Tuning an antibody Fv against MsrB

The starting design was an antibody Fv modelled against peptide methionine sulfoxide reductase MsrB, an enzyme that repairs oxidized methionine.

Target sequence: MSEKAKTLEEWQQQLTPDQFYVCRLKGTEHPFSGKYYKVPDVAGIYHCVCCGAELFETSTQFEAGCGWPSFYQPIKANAVEEHEDNSHNMHRVEVVCAQCKAHLGHVFPDGPPPTGLRYCINSIAINFQEK

Starting design: VH: EVQLLQSGAELVRPGALVKLSCKASGFTSDEFIFHWVKQRPEQGLEWFGWILLQVGFTIYDPKFQGKASITADTSSNTAYLQLSSLTSEDTAVYYCAGMELEDGKIAYWGQGTSVTVSS VL: DVLMTQTPLSLPVSLGDQASISCRSSQSLVSDMGETNLEWYLQKPGQSPKLLIYKVSNRFSGVPDRFSGSGSGTDFTLKISRVEAEDLGVYYCFQNTFGTNTFGGGTKLEIK

The predicted pose of the binder on its target:
Amino acid sequence: MSEKAKTLEEWQQQLTPDQFYVCRLKGTEHPFSGKYYKVPDVAGIYHCVCCGAELFETSTQFEAGCGWPSFYQPIKANAVEEHEDNSHNMHRVEVVCAQCKAHLGHVFPDGPPPTGLRYCINSIAINFQEK
Amino acid sequence: EVQLLQSGAELVRPGALVKLSCKASGFTSDEFIFHWVKQRPEQGLEWFGWILLQVGFTIYDPKFQGKASITADTSSNTAYLQLSSLTSEDTAVYYCAGMELEDGKIAYWGQGTSVTVSS
Amino acid sequence: DVLMTQTPLSLPVSLGDQASISCRSSQSLVSDMGETNLEWYLQKPGQSPKLLIYKVSNRFSGVPDRFSGSGSGTDFTLKISRVEAEDLGVYYCFQNTFGTNTFGGGTKLEIK
């Protein structure tokens, strides 16, 4: 099998139950239940828990008060993909890892300068690596 | 049209074990979820777990995790509920219900299986 | 653990009345997508539950327009504009937002 084409079963064998639920089944962690909703005191990079790709860094992180880690932009423009979701009378933009398509969370237009964007990301979908 | 067909009624003794089945047909999704729901006589509905058919991934209500075991067989599109160490509190109708994962709603219900625990 | 509280437990009505049933969650039901996975079911005597409303306010296929759902966050309401005999039974709210799911305690809609 190619690294890009892992099956749902292969992901289940690799991930913890909570990681699998959020990242592959598009589940949502409870607000304030994860590790990373507060900005850490040290600089670092958040990686995709599924594939290890670099997604976000602490320099763009802020405390939004929403209960999930929040960033005003990804580490690079192509680190994530954004998929429009217009279901249920709502316009939502899903954020996925560009490399493995893991569900990460959503992006909203209510964030701070410079982008005005808030990437609201499930803690369970990312791992922090101190620099 | 999706249909869920559950196994027949069970009369069992306290301390025994019972395994109920629920077969799905007519779904088109690659990701189908079975939910299990308990209803004691003249009581409300209690959800206690779901399973993703295709990979056997489960989530349980913690209150039922030691009582119930949910499994599935992808080749037969069938989910199973195993109840252990039965007591009179396990006398109930057990429903399976179905959800295509992308829909996010429980749209399909089986007819229910009556389990009676009697000494 | 998310608790779902329904009121009233019993709602006696005359046919043609408007009925209103309340459901309150112990915590917000908003997902990371901003959706609220709050559902309403009707169980008639001797029958399996049937889906009426999903995602707070969407009527399931075949559900009459006299049923409407509303609410947000922690407070939700099911309304029946004109109760008919086929509407009698027990109504349940249900949350399925965070992987572990919860039914409300039920509200019995019955004739006065």
């Amino acid at each position: 099998m190619s690294e890009k084409a892992k099956t749902l079963e292969e992901w289940q064998q690799q991930l913890t139950p909570d990681q699998f639920y959020v990242c592959r089944l598009k589940g949502t962690e409870h607000p304030f239940s994860g590790k990373y909703y507060k900005v850490p005191d040290v600089a670092g990079i958040y990686h995709c828990v599924c594939c290890g790709a670099e997604l976000f860094e602490t320099s763009t992180q802020f405390e939004a008060g929403c209960g999930w880690p929040s960033f005003y932009q990804p580490i690079k423009a192509n680190a994530v993909e954004e998929h429009e979701d217009n279901s249920h009378n709502m316009h939502r933009v899903e954020v996925v890892c560009a490399q493995c398509k893991a569900h990460l969370g959503h992006v909203f237009p209510d964030g701070p300068p410079p982008t005005g964007l808030r990437y609201c990301i499930n803690s369970i979908a990312i791992n922090f690596q101190e620099k | 049209e999706v249909q869920l067909l559950q196994s027949g009624a069970e009369l069992v003794r306290p301390g025994a074990l019972v395994k109920l089945s629920c077969k799905a047909s007519g779904f088109t999704s690659d990701e189908f979820i079975f939910h299990w729901v308990k209803q004691r006589p003249e009581q409300g509905l209690e959800w206690f777990g779901w399973i993703l058919l295709q990979v056997g991934f489960t989530i349980y209500d913690p209150k039922f995790q030691g009582k119930a075991s949910i499994t599935a067989d992808t080749s037969s599109n069938t989910a199973y509920l195993q109840l252990s160490s039965l007591t009179s509190e396990d006398t109930a109708v057990y429903y399976c219900a179905g959800m295509e994962l992308e829909d996010g709603k429980i749209a399909y219900w089986g007819q229910g299986t009556s389990v009676t625990v009697s000494s | 653990d998310v608790l779902m509280t329904q009121t009233p437990l019993s709602l006696p009505v005359s046919l043609g009345d408007q009925a209103s049933i309340s459901c309150r969650s112990s915590q917000s039901l908003v997902s990371d997508m901003g959706e609220t996975n709050l559902e309403w079911y009707l169980q008639k005597p001797g029958q399996s539950p049937k889906l009426l409303i999903y995602k707070v306010s969407n009527r399931f296929s075949g559900v009459p327009d006299r049923f409407s759902g509303s609410g947000s966050g922690t407070d939700f309401t099911l309304k029946i504009s004109r109760v008919e005999a086929e509407d009698l039974g027990v109504y349940y709210c249900f949350q399925n937002t965070f992987g572990t799911n919860t039914f409300g305690g039920g509200t019995k809609l019955e004739i006065k």

All structures and binding effects here were model predictions, and experiments might show otherwise. Numbering is sequential along each chain; binder residues are marked VH or VL, and unmarked residues are the target's.

VH W50, L52, V55, F57 and I59 lay against a largely hydrophobic helical patch that included L8, F20, Y21 and L25. VL F98 covered the loop from T28 to P31, while VL CDR1 reached into a polar site around R92, H103, H106 and N122. Each step made swaps in the parent sequence, meaning the best design up to that point, and was compared with it.

1. The swaps were D to L at VL position 32 and F to G at VL position 98. The aspartate had hydrogen-bonded to T28, H103, H106 and N122, and the phenylalanine had rested on T28 through P31. As a result, much predicted affinity was lost, and the parent sequence stayed. The variant could not be placed reliably on the target. Removing either a polar network or an aromatic ring could have been costly, but the two were not separated.

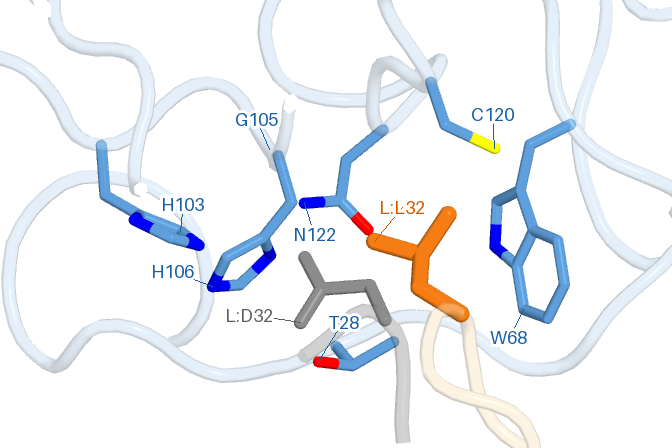
D to L at VL position 32, with the old side chain gray, the new one orange, and target residues including T28, H103, H106 and N122 blue. These views use one predicted model apiece and draw its polar contacts as dashes; some don't hold up in repeat predictions, and the text doesn't count them.

2. This step paired M to G at VL position 33 with E to N at VL position 35. The methionine had touched H106 and bonded through its backbone to R92 and H106, while the glutamate had sat near the similarly charged D85. Engagement was predicted to be enhanced, and both swaps were kept. VL G33 retained the H106 bond, VL N35 hydrogen-bonded to R92, and VL D32 added bonds to T28 and H106. Less bulk or less repulsion may have let the loop settle.

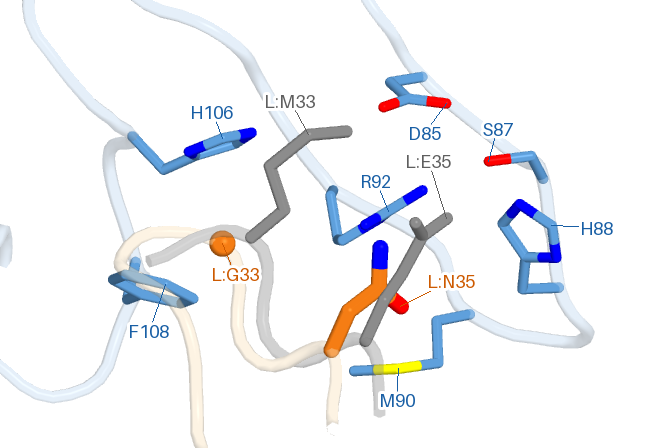
M to G at VL position 33 and E to N at VL position 35, with D85, R92 and H106.

3. Next came W to L at VH position 50 and S to D at VL position 31, where the old residues had touched Y21 and T28, respectively. Modelled binding stayed about level, and neither swap was kept. VH L50 had no lasting contact, and VL D31 formed a salt bridge with R92 while VL N35 lost its bond there. Gains and losses may have cancelled.

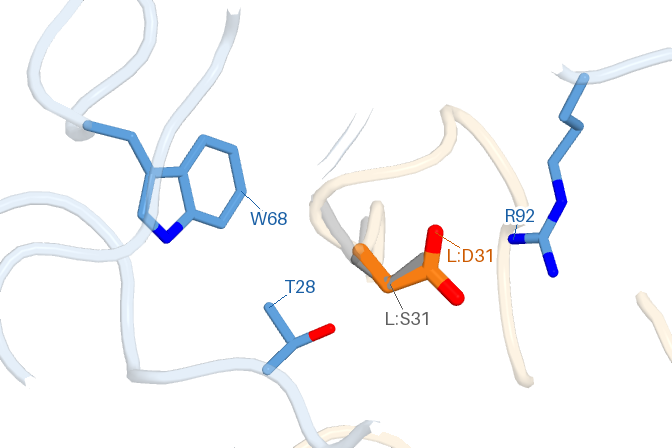
S to D at VL position 31, with T28, W68 and R92.

4. Binding was evaluated for F to W at VH position 57 and G to D at VL position 34. The phenylalanine had nestled among Q12, P17, F20, Y21 and L25, and the glycine had grazed M90 and F108. The pair hurt predicted binding badly and was dropped. No dependable structure emerged, so crowding by the larger ring or poor tolerance of the new charge remained guesses.

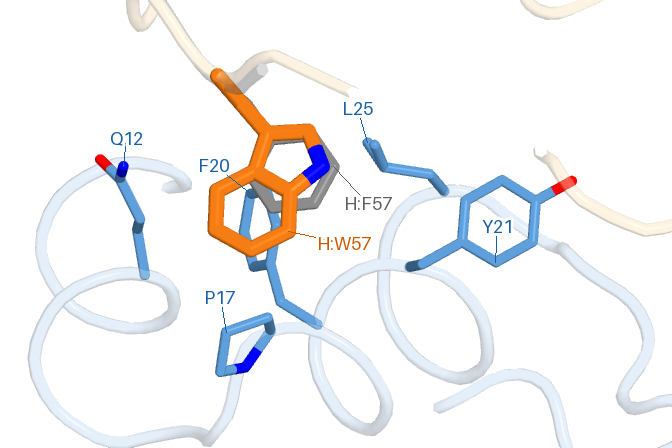
F to W at VH position 57, with P17, F20, Y21 and L25.

5. The swaps were G to Y at VL position 33 and N to Y at VL position 58. The glycine backbone had bonded to H106, and the asparagine had brushed N89. Computed affinity fell steeply as a result, and the parent sequence stood. The binding mode became uncertain. One or both rings may have lacked room, although VL position 33 had earlier accommodated a flexible methionine.

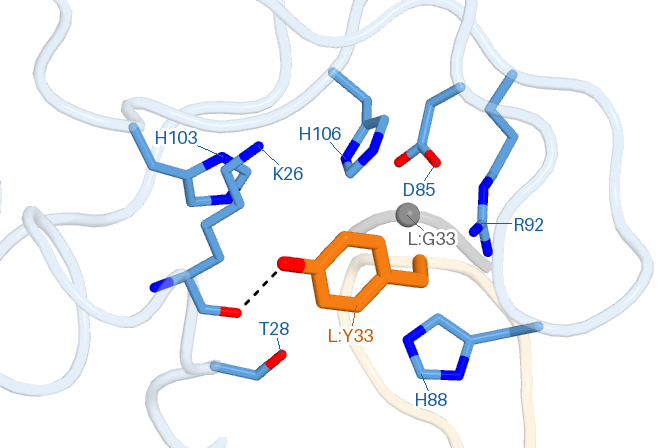
G to Y at VL position 33, with H88, R92, H103 and H106.

6. This step combined Q to E at VH position 54 with G to K at VH position 104. The glutamine had only skimmed E9, and the glycine had made no consistent contact. With these swaps, expected engagement was enhanced, and both were carried forward. VH E54 lay at the fringe of L8 and VH K104 at the fringe of Y21, contacts too faint to explain the gain.

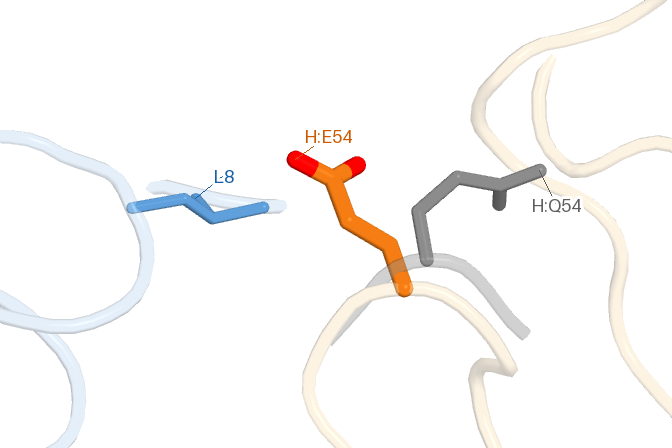
Q to E at VH position 54, with L8.

7. Next were I to Y at VH position 59 and K to F at VH position 104. The isoleucine had leaned on Y21, which the lysine had just reached. Predicted binding went down sharply, and both were discarded. VH Y59 hydrogen-bonded to D18 instead of touching Y21, VH F104 remained peripheral, and VL N35 lost its R92 bond. The new bond apparently could not offset the lost contacts or the lost charge.

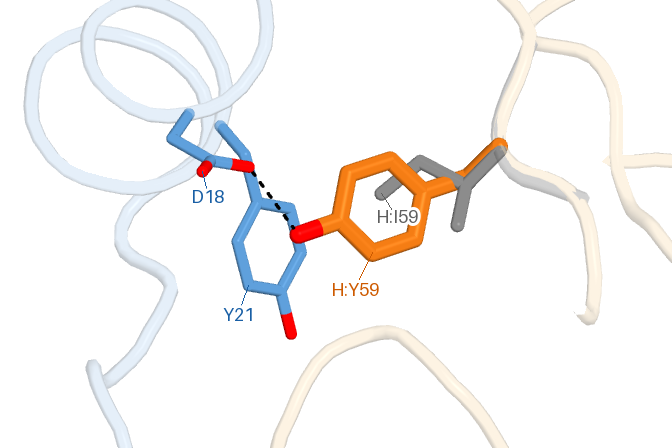
I to Y at VH position 59, with D18 and Y21.

8. Binding was assessed for G to N at VL position 34 and F to V at VL position 98. The glycine had lacked a regular partner, whereas the phenylalanine had spanned T28 through P31. The swaps hurt modelled binding and were not kept. VL N34 met F108, but VL V98 reached only H30, and VL N35 let go of R92. Valine was probably too small to cover the loop, consistent with step 1, though the other swap may have contributed.

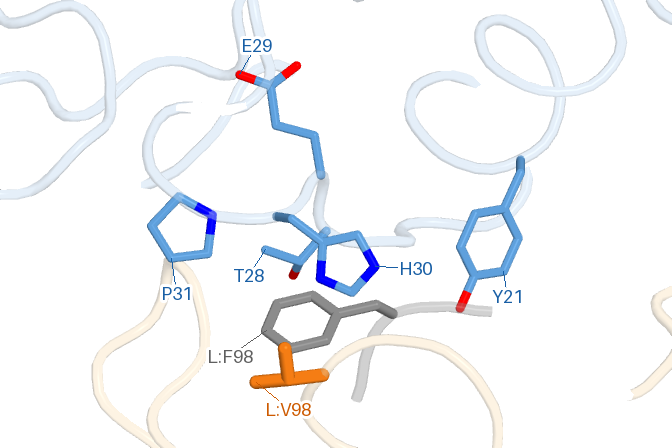
F to V at VL position 98, with T28, E29, H30 and P31.

9. Here S to D at VL position 31 came with G to A at VL position 99. The serine had touched T28, and the glycine backbone had bonded to Y21. Predicted affinity was gained, and both entered the parent sequence. VL D31 stayed against T28. VL A99 kept the backbone bond and also pressed against Y21, which gained a bond from the VL F98 backbone but lost touch with VH I59. The added methyl may have filled a small gap, and the aspartate may have suited nearby R92.

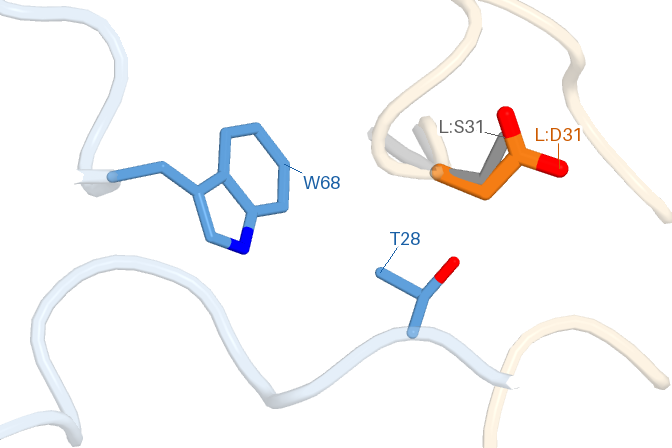
S to D at VL position 31, with T28 and W68.

10. The swaps were Q to N at VL position 27 and N to E at VL position 35. The glutamine had hydrogen-bonded to H30, and the asparagine by then only grazed R92. Computed engagement was enhanced, and both were retained. VL N27 lost the H30 contact, but VL E35 bonded to S87 and formed a salt bridge with R92. This glutamate had sat near D85 in the starting design, so its value probably depended on how the altered loop presented it.

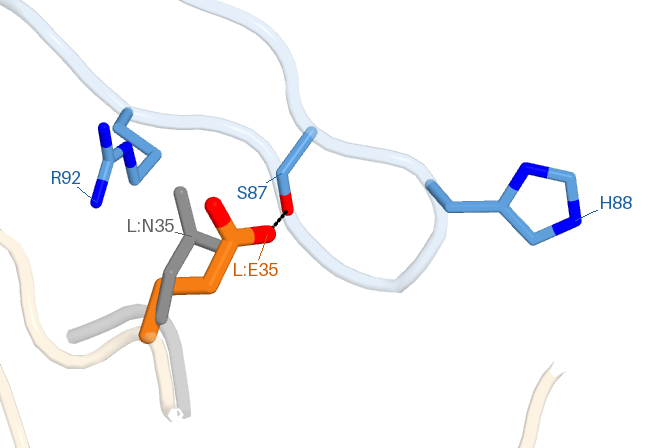
N to E at VL position 35, with S87, H88 and R92.

11. This step made G to P at VH position 56 and D to T at VL position 31. The glycine had brushed Q12, while the aspartate had touched T28 and, in this parent sequence, formed a salt bridge with R92. Expected binding went down, and neither was kept. VL T31 held T28 without the bridge, VH P56 found no steady partner, and VH F57 slipped off Y21. Lost charge pairing or proline's rigid backbone could have been responsible.

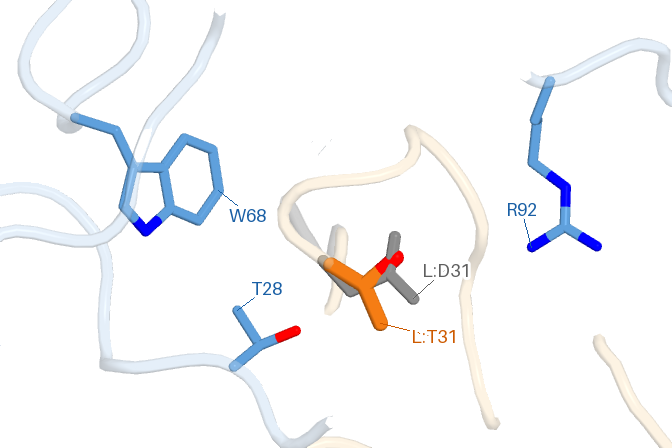
D to T at VL position 31, with T28, W68 and R92.

12. Binding was evaluated for V to A at VH position 55 and K to S at VH position 104. The valine had fitted among L8, E9, Q12 and F20, and the lysine had skimmed Y21. The pair hurt predicted binding and was set aside. VH A55 reached only L8, and VH S104 made no lasting contact. Reduced hydrophobic coverage was a likely cause, though losing the lysine could also have mattered.

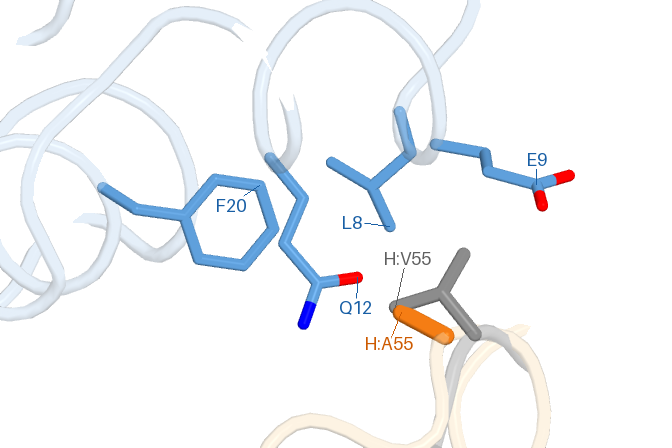
V to A at VH position 55, with L8, E9, Q12 and F20.

13. Next came V to R at VH position 55 and D to Q at VL position 32. The valine had occupied the same helical niche, and the aspartate had bonded to T28, H103, H106 and N122. A great deal of modelled affinity was lost, and the parent sequence stayed. VH R55 touched L8 and bonded through its backbone to Q12, but left E9 and F20. VL Q32 reached W68 and C120 yet gave up the hydrogen bonds to H103 and N122, and VL G33 lost its H106 bond. Both sites seemed better matched to compact side chains.

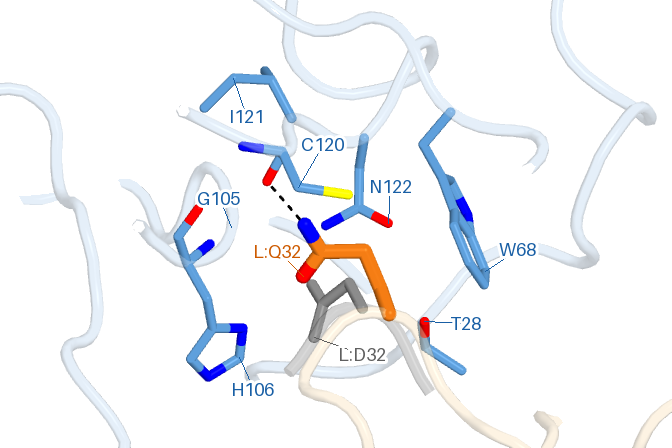
D to Q at VL position 32, with T28, W68, H106, C120 and N122.

14. The swaps were V to S at VH position 55 and T to Y at VL position 97. The valine had contacted L8, E9, Q12 and F20, and the threonine had lightly met Y21 and T28. Engagement was predicted to be severely impaired, and both were dropped. VH S55 kept L8 and bonded to Q12, while VL Y97 lay on T28 and bonded to the E29 backbone. However, Y21 lost its VH F57 contact and its VL A99 bond. The new hydrogen bonds probably did not repay the disturbed packing.

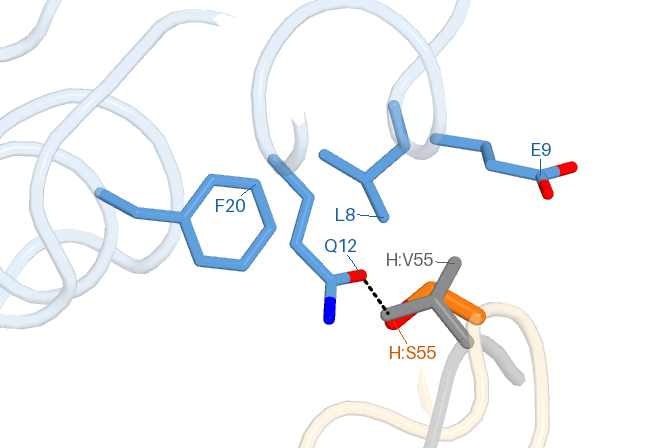
V to S at VH position 55, with L8, E9, Q12 and F20.

The best design overall came from step 10 and was predicted to bind far better than the start, with a confidently modelled interface. It carried VH E54 and K104 and VL N27, D31, G33 and A99, with VL E35 restored.

Final design: VH: EVQLLQSGAELVRPGALVKLSCKASGFTSDEFIFHWVKQRPEQGLEWFGWILLEVGFTIYDPKFQGKASITADTSSNTAYLQLSSLTSEDTAVYYCAGMELEDKKIAYWGQGTSVTVSS VL: DVLMTQTPLSLPVSLGDQASISCRSSNSLVDDGGETNLEWYLQKPGQSPKLLIYKVSNRFSGVPDRFSGSGSGTDFTLKISRVEAEDLGVYYCFQNTFATNTFGGGTKLEIK

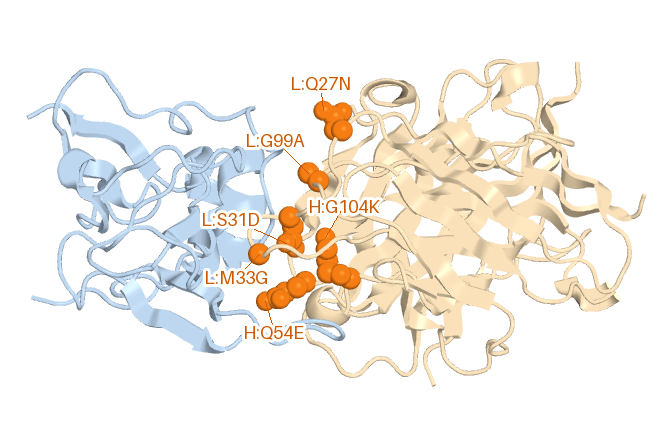
The final complex, with the target pale blue, the binder pale orange, and side chains that differ from the start as orange spheres.

On this target's helical patch, the predictions favored close hydrophobic fit: valine at VH position 55 and phenylalanine at VH position 57, supported by VH W50, L52 and L101 around L25. They also favored an aromatic ring at VL position 98 across T28 to P31, beside a small alanine at VL position 99 against Y21. At the polar site, they favored a short, hydrogen-bonding aspartate at VL position 32, glycines at VL positions 33 and 34, and acidic side chains at VL positions 31 and 35 facing R92.

Because swaps came in pairs, these single-position preferences remained inferences. The predictions argued against shrinking the hydrophobic anchors, replacing VL D32, or introducing large aromatics in and around the interface, even where a new hydrogen bond appeared in exchange.